User: The target is the tail assembly chaperone from Tsukamurella.

Target sequence: MASPTKKAPAKKAPAKKAAPRTAEQRNADNVSRFAEFRARAQKIREDGSIPELKPYIVTAAELDDGIDADVVLSPPTTLAQRTALDRAIRNSDFVSIVAIMGGEGALNRMVAAFDRIADDVNDATRLFAGFGYSVVNHLNGKGAADVPGGTPAS

Starting minibinder: SKGLLALLFRIVQESGFMSPKTQRIFELLFQYLMTDDPEEAERLRREALEAIQEAIDNSKDKGSPYIQRLRRLYERLEAGDADPSDLFNIFLP

Here is the predicted structure of the unmutated complex.
């Protein structure tokens, strides 16, 4: 049954758009980029410093729950919000991260969406944690997506 | 719904857990679930089945929970039963 055509070049066939370097040069470059990502992520966790970024938006169309408004998770605008957010990130407290950035209404909408998708509470929790990591990576300027294991375009 | 499917795709991509080796399977599954074109769906299904089989065959740890989940995804795709829950069940820890 499976006679797939050559697919989307979705593979992370890395940096094939540029002249290839040797495998050793690519590996060394990848290690350096990963170290930079880890340092950036660790700095956020340890120092509580959050770079200014655009809001993380989940559109009404994505949620498809009958409410014609986006969920908007905004970076902190006060020191109190920033310190609370930093503590929540340090503790991987994704519930607090979403509630701080978007309010209880945003939290409730996201929880309801994941309950619709997941088969049970454990799966909903895993999906909510995945969402939390996505929000944290957004606050880090999507550094995780730039890691060469995922071949960042940087 | 297609909106929630797109959200799932974005969450898994941006969460940082996706490995390069599984990225293609994930993208094929997403495209399969999104398309309304039966011919495209069948092509994507076949392509995903091939990619999954290749990943299983190349695995050094064929008994791992991840490989067991890939075998279950293979069975679901083969039966035409794959659905949006497969996007997160396979690719989030």
């Amino acid at each position: 049954m499976a006679s797939p055509t050559k697919k989307a070049p979705a593979k992370k066939a890395p940096a094939k758009k540029a002249a290839p370097r040797t495998a050793e040069q690519r590996n060394a470059d990848n290690v350096s980029r990963f170290a930079e990502f880890r340092a950036r992520a660790q700095k956020i966790r340890e120092d509580g410093s959050i770079p200014e970024l655009k809001p993380y938006i989940v559109t009404a169309a994505e949620l498809d729950d009958g409410i014609d408004a986006d969920v908007v998770l905004s970076p902190p605008t006060t020191l109190a919000q920033r310190t609370a957010l930093d503590r929540a990130i340090r503790n991987s407290d994704f519930v607090s991260i979403v509630a701080i950035m978007g309010g209880e209404g945003a939290l409730n909408r996201m929880v309801a969406a994941f309950d619709r998708i997941a088969d049970d509470v454990n799966d909903a929790t895993r999906l909510f944690a995945g969402f939390g990591y996505s929000v944290v990576n957004h606050l880090n300027g999507k550094g995780a997506a730039d890691v060469p294991g995922g071949t960042p375009a940087s | 719904s297609k909106g929630l499917l797109a959200l799932l795709f974005r969450i898994v991509q941006e969460s940082g857990f996706m490995s390069p080796k599984t990225q293609r399977i994930f993208e094929l599954l997403f495209q399969y679930l999104m398309t309304d074109d039966p011919e495209e769906a069948e092509r994507l299904r076949r392509e995903a089945l091939e990619a999954i089989q290749e990943a299983i065959d190349n695995s050094k740890d064929k008994g791992s929970p991840y490989i067991q989940r890939l075998r279950r995804l293979y069975e679901r795709l083969e039966a035409g039963d794959a659905d949006p829950s497969d996007l997160f069940n396979i690719f989030l820890p």

Model: All structures and outcomes here come from a structure prediction model, and none has been tested by experiment.

User: What does the binder substitution E14W do in the first trial?

Model: It underperforms in silico by a wide margin. E14, in the binder's first helix, hydrogen bonds to the target's Y56 and S134, and through its backbone to N137. With tryptophan, the model cannot place the binder confidently. A bulky ring probably suits this polar patch poorly.

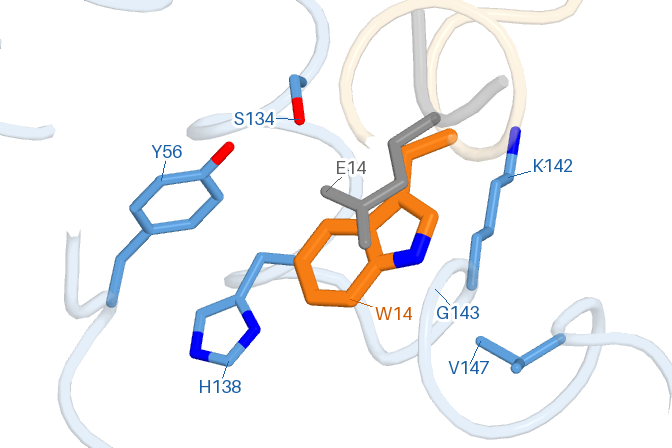
E14W near the target's Y56 and S134, with the old side chain gray, the new one orange and target residues blue. Each close-up shows one of several predicted models, with close polar atoms joined by dashes; the text follows the consensus of the predictions, so the two can differ.

User: How about S15R, next door?

Model: Binding is predicted to be much worse. The binder's S15 rests against the target's G130, and its backbone hydrogen bonds to N137. Arginine yields no reliable complex. Glycine lets another helix approach closely, so there may be no room here for a long side chain.

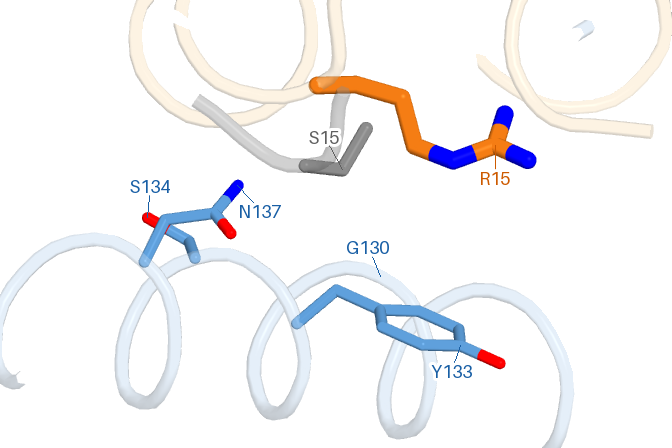
S15R with the target's G130, Y133, S134 and N137.

User: What if E14L, L28Y and L92S are combined?

Model: The variant badly underperforms the parent sequence in silico, and its placement is uncertain. Leucine cannot make the side-chain hydrogen bonds of the binder's E14, while serine removes the loop leucine that packs against the target's L127. The binder's L28, in the second helix, has no lasting target contact to lose. Any of these substitutions could be responsible.

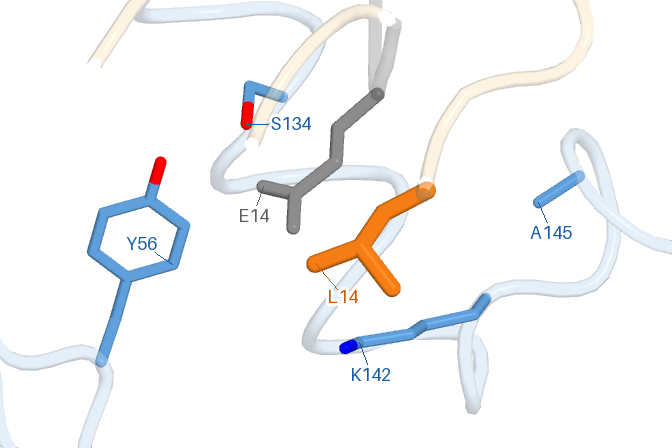
E14L, overlaid on the earlier pose, near the target's Y56 and S134.

User: And R24Y, in the binder's second helix?

Model: Predicted binding is about the same. Neither arginine nor tyrosine touches the target consistently, which may explain the tolerance, although the binder's E14 loses its hydrogen bond to the target's Y56. The parent sequence stays.

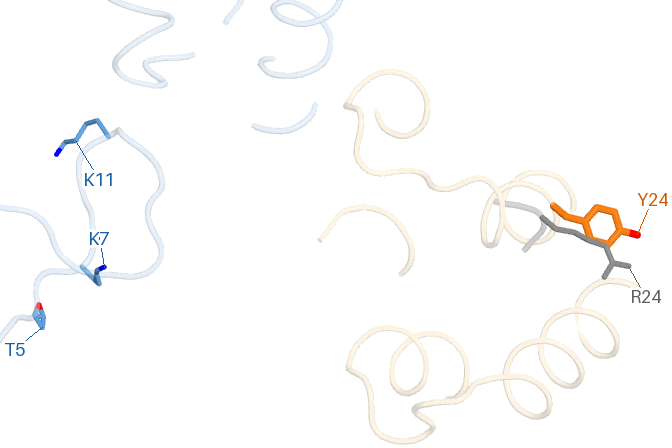
R24Y with the target's T5, K7 and K11.

User: What happens with Q23K, in the same helix?

Model: It is predicted to bind far worse, although neither side chain holds a contact with the target. The binder shifts: its L92 trades a backbone hydrogen bond to the target's R126 for packing, and its F17 gains contact with the target's G130. These changes do not readily explain so large a drop.

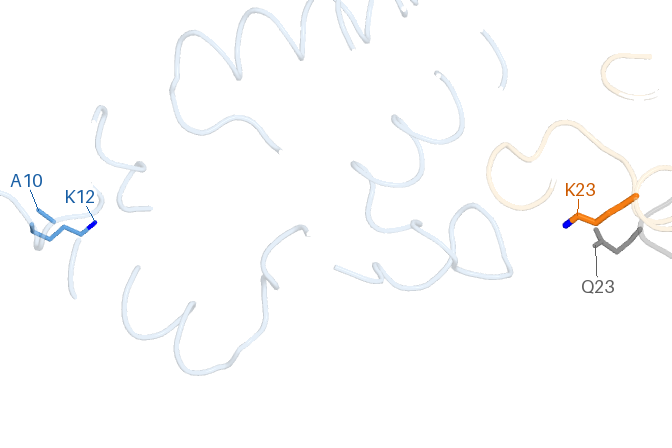
Q23K with the target's A10 and K12.

User: How does a trial of L7A, S15K and R45N go?

Model: It heavily underperforms in silico, with no trustworthy binding arrangement. In the first helix, alanine shortens the leucine that packs against the target's V58, and lysine puts another long chain opposite the target's G130. The binder's R45, in the third helix, makes no regular target contact. Crowding at position 15 would fit the S15R result, but is not isolated here.

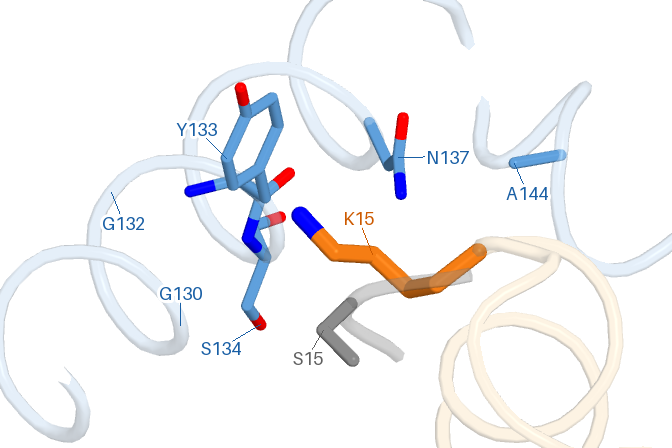
S15K, overlaid on the earlier pose, near the target's G130, Y133, S134 and N137.

User: What about S15L, R24Q and L92W?

Model: Together they are predicted to bind much worse. The binder's L15 and W92 both pack against the target's Y133, giving up their predecessors' contacts with the target's G130, N137, R126 and L127, while Q24 stays off the interface. In the shifted pose, the binder's F17 loses the target's Y133, its E14 loses contacts with the target's S134 and N137, and its D83 sits near the like-charged target residue D119. The larger side chains may be pushing the binder out of register.

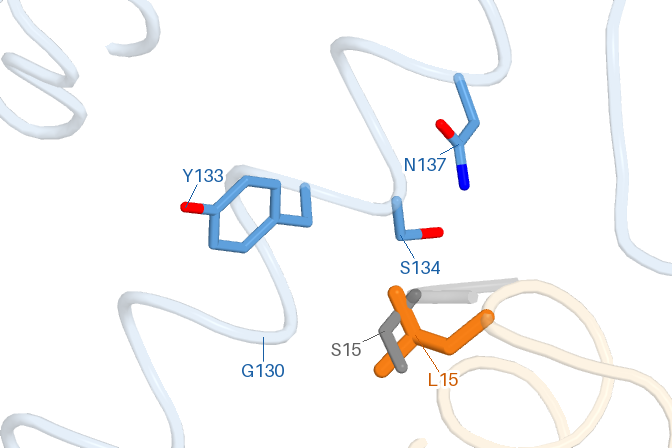
S15L with the target's G130, Y133, S134 and N137.

User: What comes of R43T, R46A and E47Y, in the binder's third helix?

Model: The variant performs about level with the parent sequence in silico and is not kept. None of these positions engages the target steadily, before or after. The pose moves and the binder's L8 loses the target's I117, apparently at little cost.

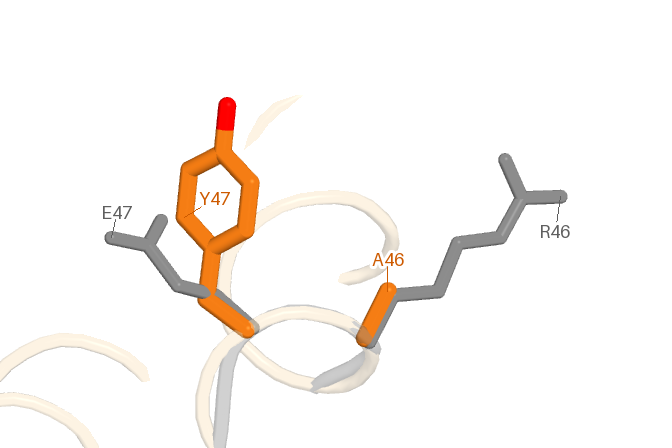
E47Y and R46A, with the old binder overlaid on the new pose and no target residue close enough to draw.

User: And L4G with R43E and E47F?

Model: Predicted binding is worse. L4, in the binder's first helix, packs against the target's L63 and I117 and shares a backbone hydrogen bond with E62. Glycine only grazes E62 and I117. As the binder shifts, its L7 swaps the target's V58 for F114, and its L8 loses the target's I117 and L127. Binder positions 43 and 47 remain out of contact, so losing the hydrophobic leucine is the likeliest cause, though it is not tested alone.

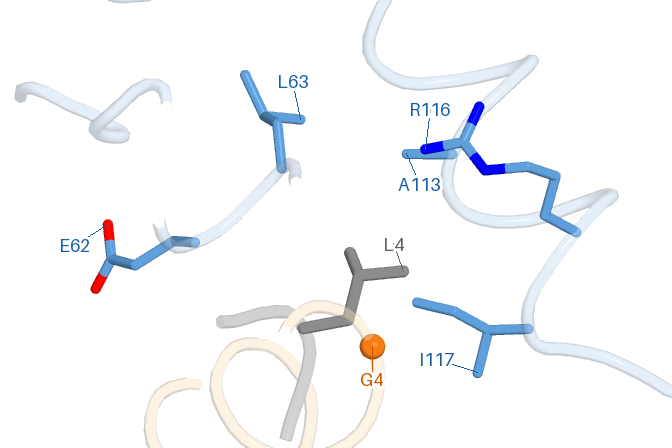
L4G with the target's E62, L63, A113, R116 and I117.

User: What does D83S do, in the loop before the binder's fifth helix?

Model: It outperforms the parent sequence in silico and takes its place. Neither residue contacts the target steadily, but the pose adjusts so that the binder's L7 and I11 pack against the target's E62 and L127, respectively. Removing a negative charge may ease the approach to the target's acidic D119.

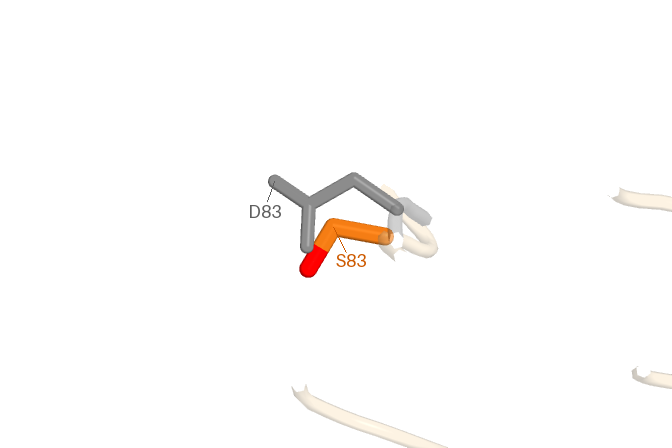
D83S, with no target residue close enough to draw.

User: How do L8A, D86R and N89S fare on that background?

Model: They are predicted to bind better, and all are carried forward. In the fifth helix, R86 forms a salt bridge with the target's D119, where aspartate had no stable partner, and the binder's S83 now hydrogen bonds to D119 too. There are losses: the binder's A8 only brushes the target's I117 and L127, its S89 gives up asparagine's hydrogen bonds to the target's R126, and its F88 loses the target's A118 and D123. Complementary charge plausibly outweighs these, but no variant separates the substitutions.

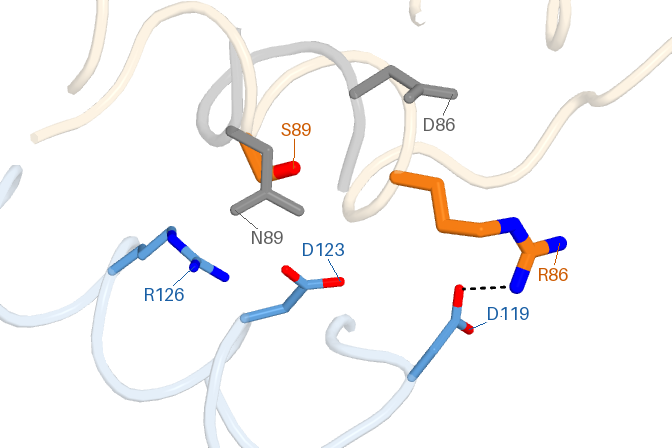
N89S and D86R near the target's D119, D123 and R126, with the old binder overlaid on the new pose.

User: What about K60E, in a binder loop?

Model: Predicted binding is essentially unchanged, so the parent sequence stands. The pose shifts, but neither residue has a steady partner on the target, which is probably why the charge reversal matters little.

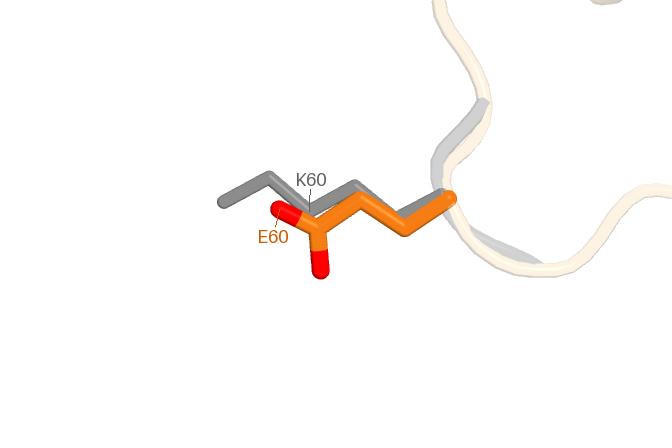
K60E, with the old binder overlaid on the new pose and no target residue close enough to draw.

User: And P20L, in the loop after the binder's first helix?

Model: In silico it roughly ties with the parent sequence and is set aside. The binder moves, but leucine, like proline, finds no lasting contact with the target.

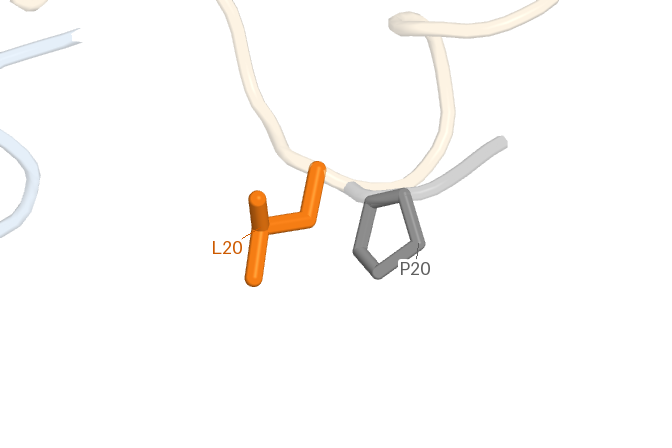
P20L, with the old binder overlaid on the new pose and no target residue within drawing range.

User: What does F9Y do in the first helix?

Model: This variant is predicted to bind better and becomes the parent sequence. Neither ring contacts the target consistently. The pose shifts, bringing the binder's R10 against the target's Y56 and its P93 against the target's A129. The benefit seems indirect, and the contacts do not show why an added hydroxyl produces it.

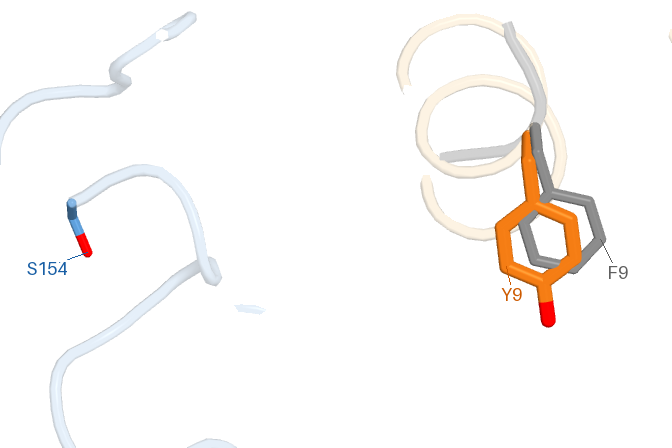
F9Y with the target's S154.

User: How does S85A do, in the fifth helix?

Model: It performs about the same in silico and is not adopted here. The binder's S85 packs against the target's A118 and D123 and hydrogen bonds to D119 and D123. Alanine keeps the packing without the hydrogen bonds, in a different pose. Those bonds may be dispensable, though the changed pose clouds the comparison.

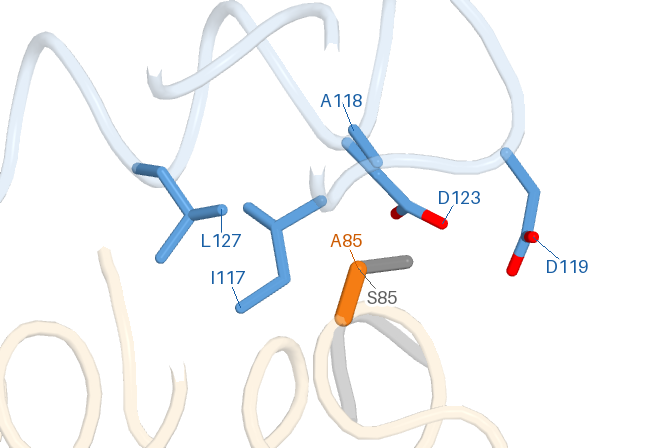
S85A near the target's A118, D119 and D123, with the old binder overlaid on the new pose.

User: What happens with S1F, F17L and P93V, all in binder loops?

Model: The combination is predicted to bind far worse. The binder's F1 reaches the target's D64 through its backbone, lacking serine's hydroxyl, and its L17 still packs against the target's Y133. The binder's V93, however, loses proline's packing against the target's A129, G130 and Y133. With the shift in pose, the binder's R10 and E14 also stop packing on the target's Y56. Losing the terminal proline may matter most, but the other substitutions could contribute.

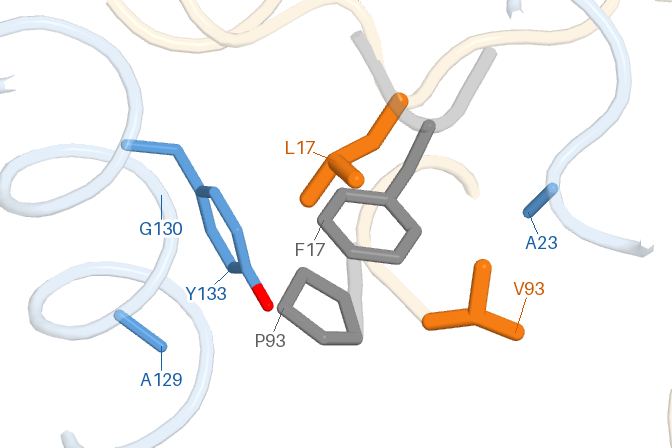
P93V and F17L with the target's A129, G130 and Y133.

User: And Q13V, S85A and I90A together?

Model: They outperform the parent sequence in silico and are kept. The binder's A85 again gives up serine's hydrogen bonds, and now packs against the target's I117 as well as A118 and D123. Binder positions 13 and 90, in the first and fifth helices, have no steady target contact either way. Elsewhere, the binder's L4, S83 and P84 lose the target's A113, D119 and I117, respectively. Since S85A alone makes little difference, the gain appears to need at least one of the other substitutions, for reasons the contacts leave unclear.

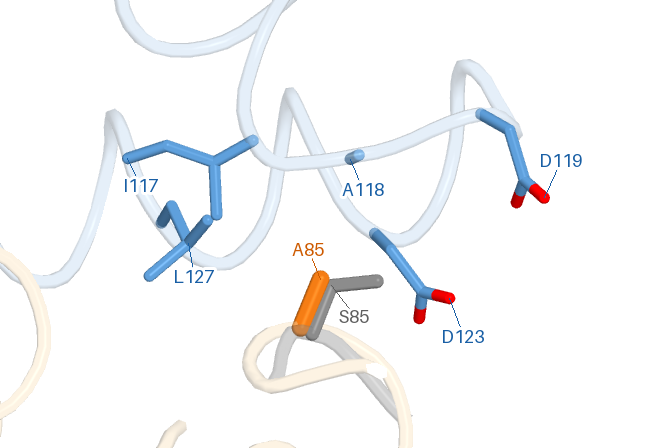
S85A with the target's I117, A118, D119, D123 and L127.

User: Which design is best overall?

Model: That last variant, which carries L8A, F9Y, Q13V, D83S, S85A, D86R, N89S and I90A. It is predicted to bind far better than the starting design, with a confidently modelled interface.

Final sequence: SKGLLALAYRIVVESGFMSPKTQRIFELLFQYLMTDDPEEAERLRREALEAIQEAIDNSKDKGSPYIQRLRRLYERLEAGDASPARLFSAFLP

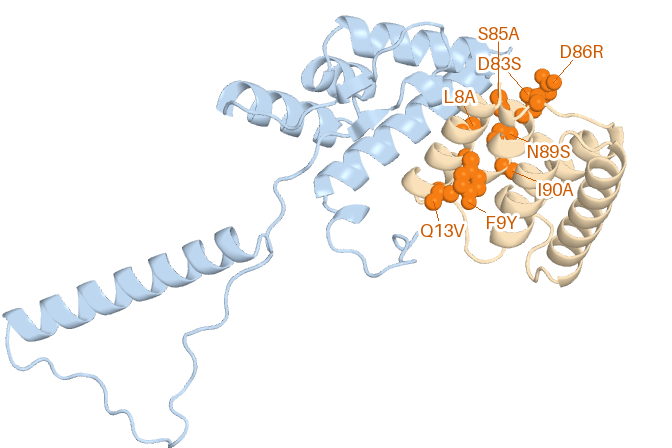
The final complex, with the target pale blue, the binder pale orange and side chains that differ from the start as orange spheres.

User: What does this target want from a binder?

Model: The predictions favor a first helix with hydrophobic side chains at positions 4, 7 and 11: L4 against the target's L63 and I117, L7 against V58, and I11 against F114, G130 and F131. Polar residues accompany them, with the binder's R10 pairing with the target's E62 and its E14 hydrogen bonding to the target's Y56. Binder position 15, facing the target's G130, does best as a small serine.

In the fifth helix, the predictions favor a small residue at 85 and, tentatively, a positive charge at 86 for the target's D119, with neutral serine rather than aspartate at nearby 83. In the loops, the best design retains L92 against the target's R126 and L127, and F17 and P93 against its Y133.

The modelled results argue against hydrophobic replacements at binder position 14, larger side chains at 15 and lysine at 23. Glycine at 4 and replacements at 92 or 93 also look risky, though they appear only in combinations.